Scientist: The target is a bacterial cyclic nucleotide-binding domain-containing protein: MKELKQCSFFENLNDQQLELLSSFALKKSYEKDSILFYEKDEPTSIILLIEGILKVYKTDSKNNEIIMHRFTPVTMVAEMVLLEGIAYPASGAFETSGTIIEINFERFKKEFFNDPEISLMFFKSLSKKIKYLENVISLNVVLDSTARLAKFISDERTEVSTLKHYNLAKQLHMTPETLSRTFKKLVMLGLLEKESNGYKIKNKKGLKILFEP

The starting minibinder is: SQREILIIQGIVRRLYPNDPEMQFEAMRVSLEVLLSPEQFSGVDRLWEESGGDFDDFMERLLDYLQ

Colleague: Every structure and binding outcome here is predicted by computation, not measured.

Scientist: If isoleucine goes into the binder in place of Arg14, is the complex more or less stable?

Colleague: Less stable, by prediction. Arg14, on the binder's first helix, lies against the target's Gly85, and with isoleucine the binder has no reliable placement. A short, branched hydrocarbon may lack the reach and polarity this spot needs. The starting design remains the template, the best so far.

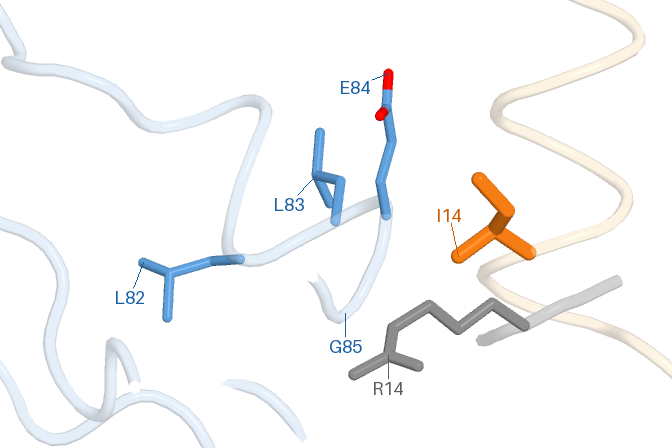
Isoleucine in place of Arg14 near target Leu83, Glu84 and Gly85, with the old side chain gray, the new one orange and target residues blue. The close-ups each come from a single predicted structure, whose polar contacts are dashed; the text counts only contacts that most of the models share.

Scientist: Is binding better with arginine in place of Ile11 and leucine in place of Arg14?

Colleague: No, it's predicted to be worse. Ile11, also on the first helix, rests against the target's Leu83, Glu84 and Phe123, and this design finds no convincing pose. Putting a charge into that largely oily patch could be costly, but Arg14 goes too, so the blame can't be divided.

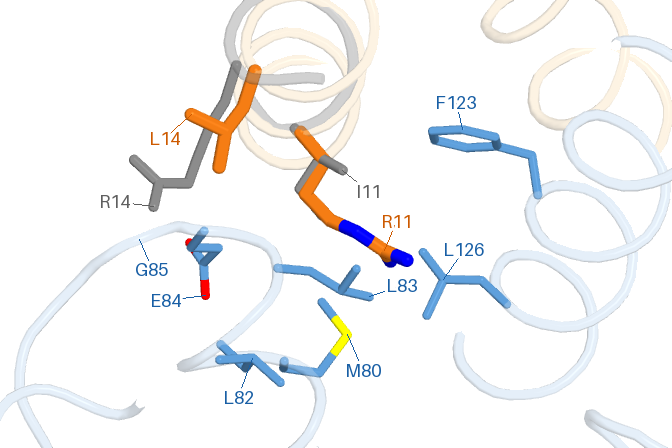
Arginine in place of Ile11 and leucine in place of Arg14, overlaid on the template's pose near target Leu83, Gly85 and Phe123.

Scientist: Are isoleucine in place of Val12 and proline in place of Ala26 harmful or helpful?

Colleague: Helpful, the predictions say, and this becomes the template. Ile12 keeps valine's contact with the target's Phe123. Pro26, on the second helix, touches Leu120 as well as the Phe123 that alanine reached. The binder's Ile8 also gains Phe123 and its Tyr16 gains a hydrogen bond to the backbone of target Phe113, though its Met22 leaves Leu120. Fuller nonpolar packing may explain the gain, but this design can't separate the edits.

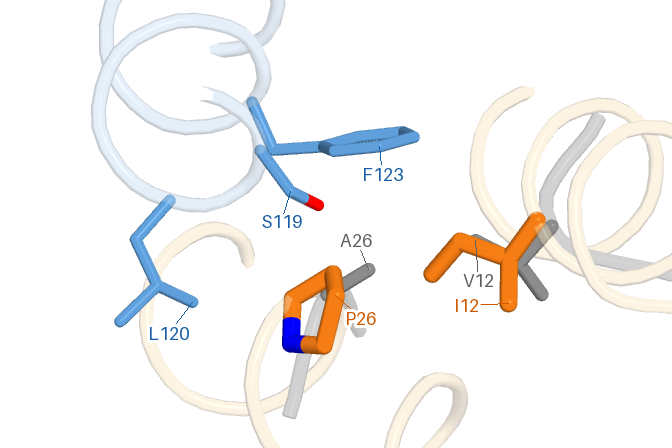
Isoleucine in place of Val12 and proline in place of Ala26, with target Leu120 and Phe123.

Scientist: Does phenylalanine in place of Tyr16 improve, impair or maintain binding?

Colleague: It likely impairs it, as modelled. From the loop after the first helix, Tyr16 hydrogen-bonds to the target's Ser119 and Phe113 backbone. Phenylalanine touches Phe113 and Phe123 but loses those bonds, and the binder's Met22 slips off target Pro116. The missing hydroxyl seems to matter.

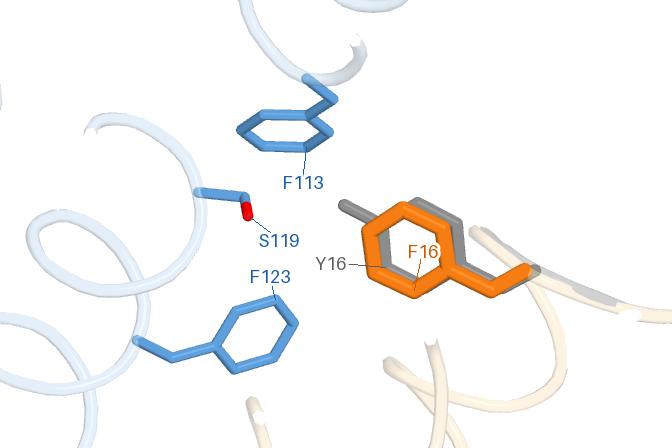
Phenylalanine in place of Tyr16 near target Phe113, Ser119 and Phe123, with the template overlaid on the new pose.

Scientist: Is a design with glutamine in place of Ile8 worth synthesizing for tighter binding?

Colleague: No, it's expected to bind far worse. Ile8, on the first helix, sits against the target's Phe123, Leu126 and Ile130, and with glutamine no dependable pose emerges. Those hydrophobic side chains presumably offer an amide nothing to replace the water it gives up.

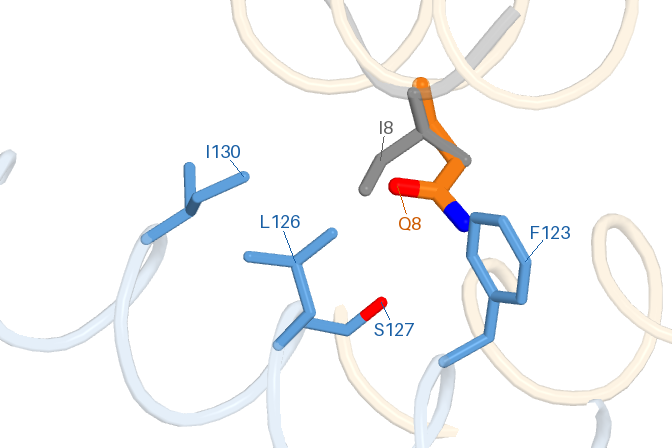
Glutamine in place of Ile8, overlaid on the template's pose near target Phe123, Leu126 and Ile130.

Scientist: Would threonine in place of Ser30 count as an affinity-maturing edit?

Colleague: No, predicted affinity stays about flat. Ser30, on the second helix, hydrogen-bonds to the target's Ser127, while threonine simply rests against it. The binder's Val29 gains target Lys124, and its Leu34 shifts from Ser127 to Lys131. The new packing may offset the lost bond, and the template keeps serine.

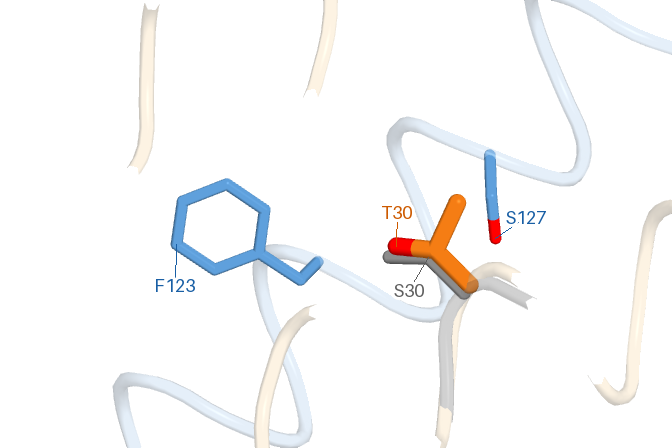
Threonine in place of Ser30 near target Phe123 and Ser127, with the template overlaid on the new pose.

Scientist: With methionine in place of Tyr16, is the complex more or less stable?

Colleague: Much less stable, by prediction, with no trustworthy pose. Like phenylalanine, methionine can't reproduce tyrosine's hydrogen bonds to the target's Ser119 and Phe113. It also lacks the ring that lay against Phe113, which suggests that ring and hydroxyl both contribute.

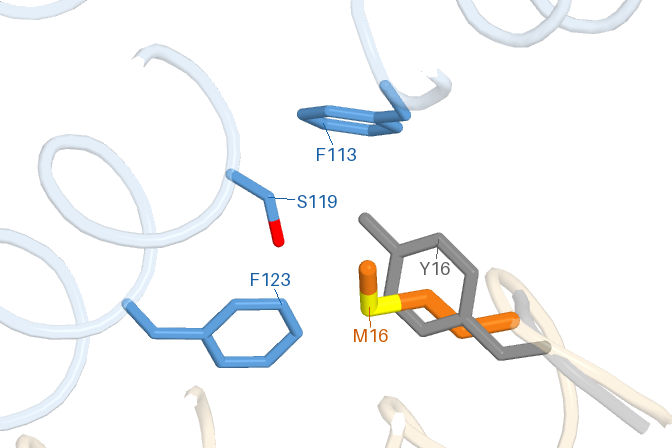
Methionine in place of Tyr16, overlaid on the template's pose near target Phe113, Ser119 and Phe123.

Scientist: Is binding better with arginine in place of Glu25?

Colleague: Better, yes, as computed, and this is the new template. Glu25, on the second helix, only grazes the target's Leu120, whereas arginine settles against it. The binder's Val29 also picks up target Lys124, although its Arg14 now lies near the similarly charged Lys109. Arginine's longer hydrocarbon stem plausibly covers the leucine while its charged tip stays in water.

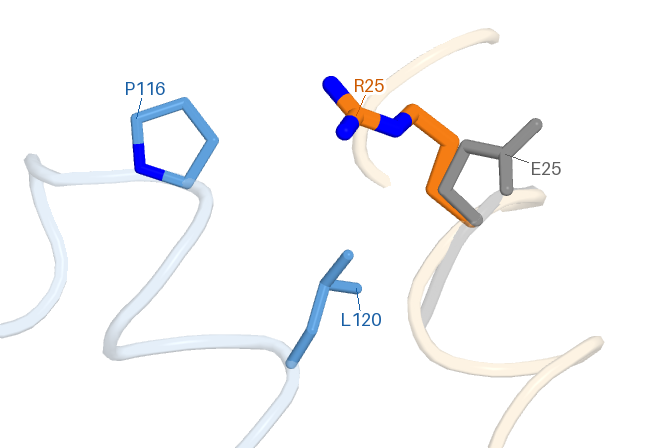
Arginine in place of Glu25 near target Pro116 and Leu120, with the template overlaid on the new pose.

Scientist: Are phenylalanine in place of Ile11 and isoleucine in place of Leu15 harmful or helpful?

Colleague: Harmful, according to the predictions. Phe11 keeps the target's Leu83 and Phe123, drops Glu84, and adds Phe105, Phe113 and Leu126. One helical turn along, Ile15 keeps Lys109 and Phe113 but loses leucine's contact with Phe123. The broader packing at position 11 doesn't explain a decline, and either edit could be responsible.

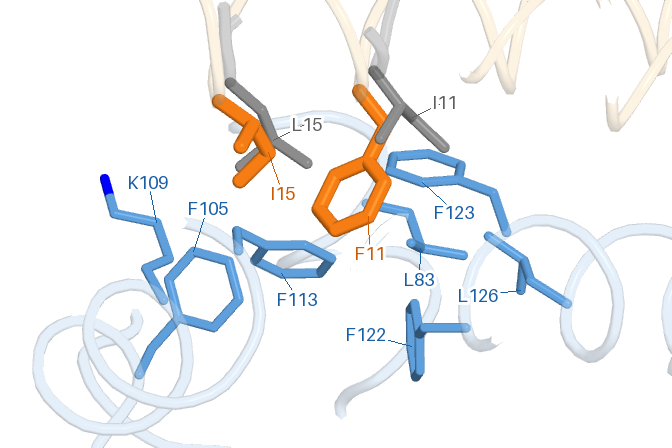
Phenylalanine in place of Ile11 and isoleucine in place of Leu15, with target Leu83, Phe105, Phe113 and Phe123.

Scientist: What's the estimate for glutamate in place of Arg13 and alanine in place of Pro26: is binding improved, impaired or maintained?

Colleague: Likely impaired, as modelled. Neither residue at position 13, on the first helix, makes lasting contact with the target. Ala26 keeps the target's Phe123 but loses Leu120, and the binder's Ile8 trades Phe123 and Leu126 for Ser127. That fits proline aiding the packing, though the charge reversal could also matter.

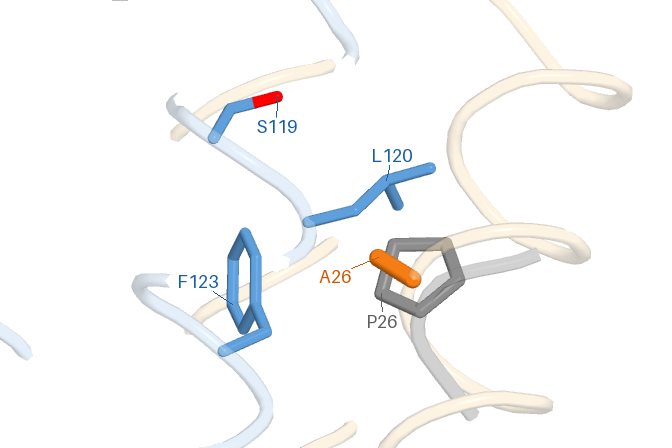
Alanine in place of Pro26, with target Ser119, Leu120 and Phe123.

Scientist: For tighter binding, is aspartate in place of Arg14 worth making?

Colleague: No, predicted binding is far worse, and the pose becomes uncertain. In this template, Arg14 lies along the target's Glu84 and Gly85 and hydrogen-bonds to the backbone of Leu82 and Leu83. Aspartate might seem a better neighbour for target Lys109, but it is short, can't donate those bonds and could be repelled by Glu84.

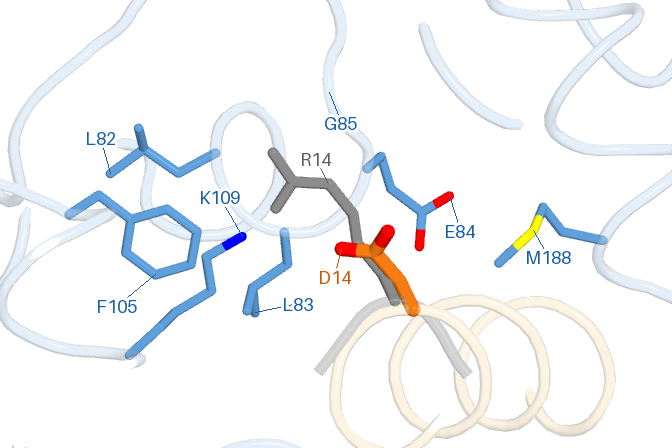
Aspartate in place of Arg14, with target Leu82, Leu83, Glu84 and Lys109.

Scientist: Do aspartate in place of Ile11 and glutamate in place of Gln66 mature affinity?

Colleague: No, they sharply erode predicted affinity, leaving no credible pose. Gln66, at the binder's end, has no consistent target contact in the template, while Ile11 nestles against the target's Leu83, Glu84 and Phe123. A carboxylate among hydrophobic groups and beside another acid is the likelier culprit, though the edits aren't tested apart.

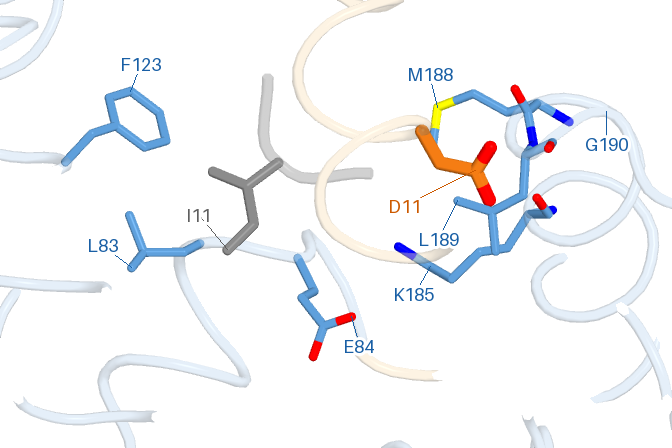
Aspartate in place of Ile11, overlaid on the template's pose near target Leu83, Glu84 and Phe123.

Scientist: If glutamine goes in place of Arg14 and proline in place of Arg25, is the complex more or less stable?

Colleague: Far less stable, by prediction, with no settled placement. The edits remove the arginine bonded to the target's Leu82 and Leu83 backbone and the one covering Leu120. Glutamine is shorter and uncharged, and proline may distort the second helix beside the binder's Pro26. Either could do the damage.

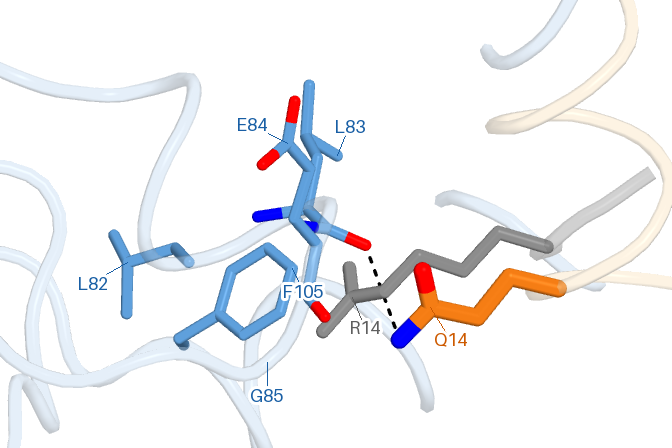
Glutamine in place of Arg14, with target Leu82, Leu83, Glu84 and Gly85.

Scientist: Is binding better with leucine in place of Val33, or not?

Colleague: It's not; it's computed to be worse. Val33, on the second helix, touches the target's Ser127 and Lys128 and hydrogen-bonds through its backbone to Lys131. Leucine keeps all that and adds Lys124, but the binder's Pro26 loses target Leu120 and its Leu34 loses Ser127. The extra bulk may nudge the helix out of position.

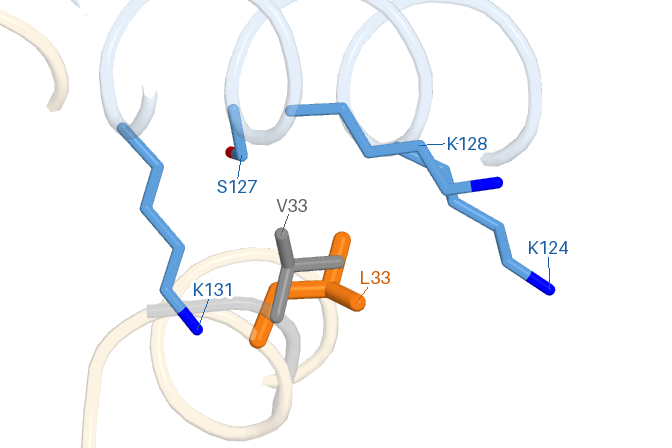
Leucine in place of Val33, with target Lys124, Ser127, Lys128 and Lys131.

Scientist: Is phenylalanine in place of Leu15 harmful or helpful?

Colleague: Helpful, the predictions say, so it joins the template. Leu15, at the end of the first helix, touches the target's Lys109, Phe113 and Phe123. Phenylalanine keeps these and reaches Leu83, Phe105 and Phe122, although the binder's Ile8 loses Phe123. The larger ring appears to fill an aromatic pocket that leucine only partly occupies.

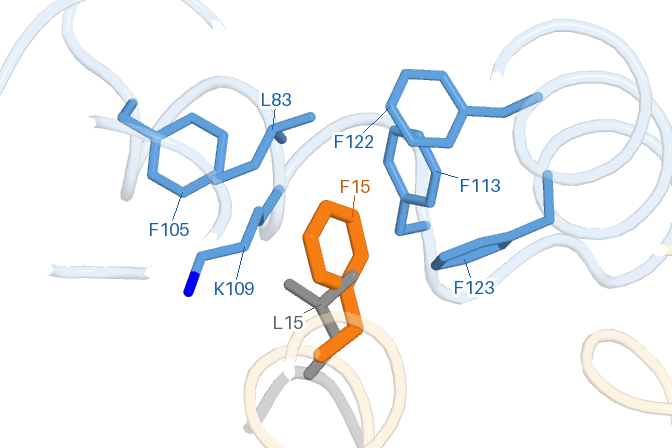
Phenylalanine in place of Leu15, with target Leu83, Phe105, Phe113, Phe122 and Phe123.

Scientist: Which design is best overall?

Colleague: That last one, carrying Ile12, Phe15, Arg25 and Pro26. It has a confidently modelled interface and is predicted to bind far better than the start: SQREILIIQGIIRRFYPNDPEMQFRPMRVSLEVLLSPEQFSGVDRLWEESGGDFDDFMERLLDYLQ

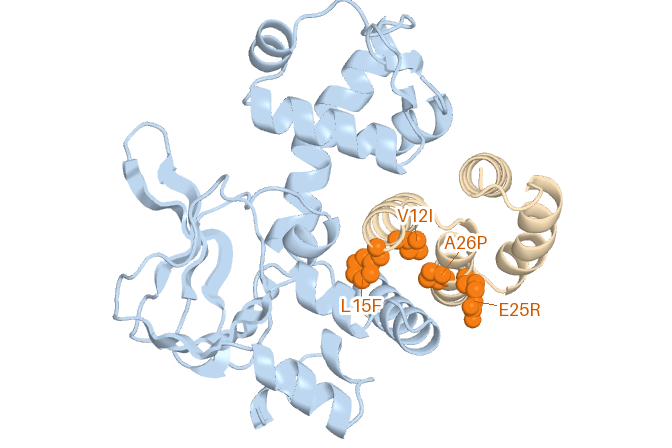
The final complex, with the target pale blue, the binder pale orange and side chains that differ from the start as orange spheres.

Scientist: What does this target want from a binder?

Colleague: The predictions favor hydrophobic packing around the target's Phe123. The binder supplies isoleucines at 8, 11 and 12, phenylalanine at 15 for the aromatic pocket, and Arg25 and Pro26 over target Leu120, though Ile12 and Pro26 are only supported as a pair. For polar anchors, they favor the binder's Arg14 against the backbone near target Leu83, and its Tyr16 bonded to target Ser119 and Phe113. Along the target's Ser127, small binder residues suit: serine or threonine at 30 and valine at 33.

They disfavor a polar side chain at binder position 8, extra bulk at 33, and the tested replacements for Arg14 and Tyr16. Charge at 11 also looks risky, though it never appears alone. Added contacts seem most useful when the neighbouring packing largely survives.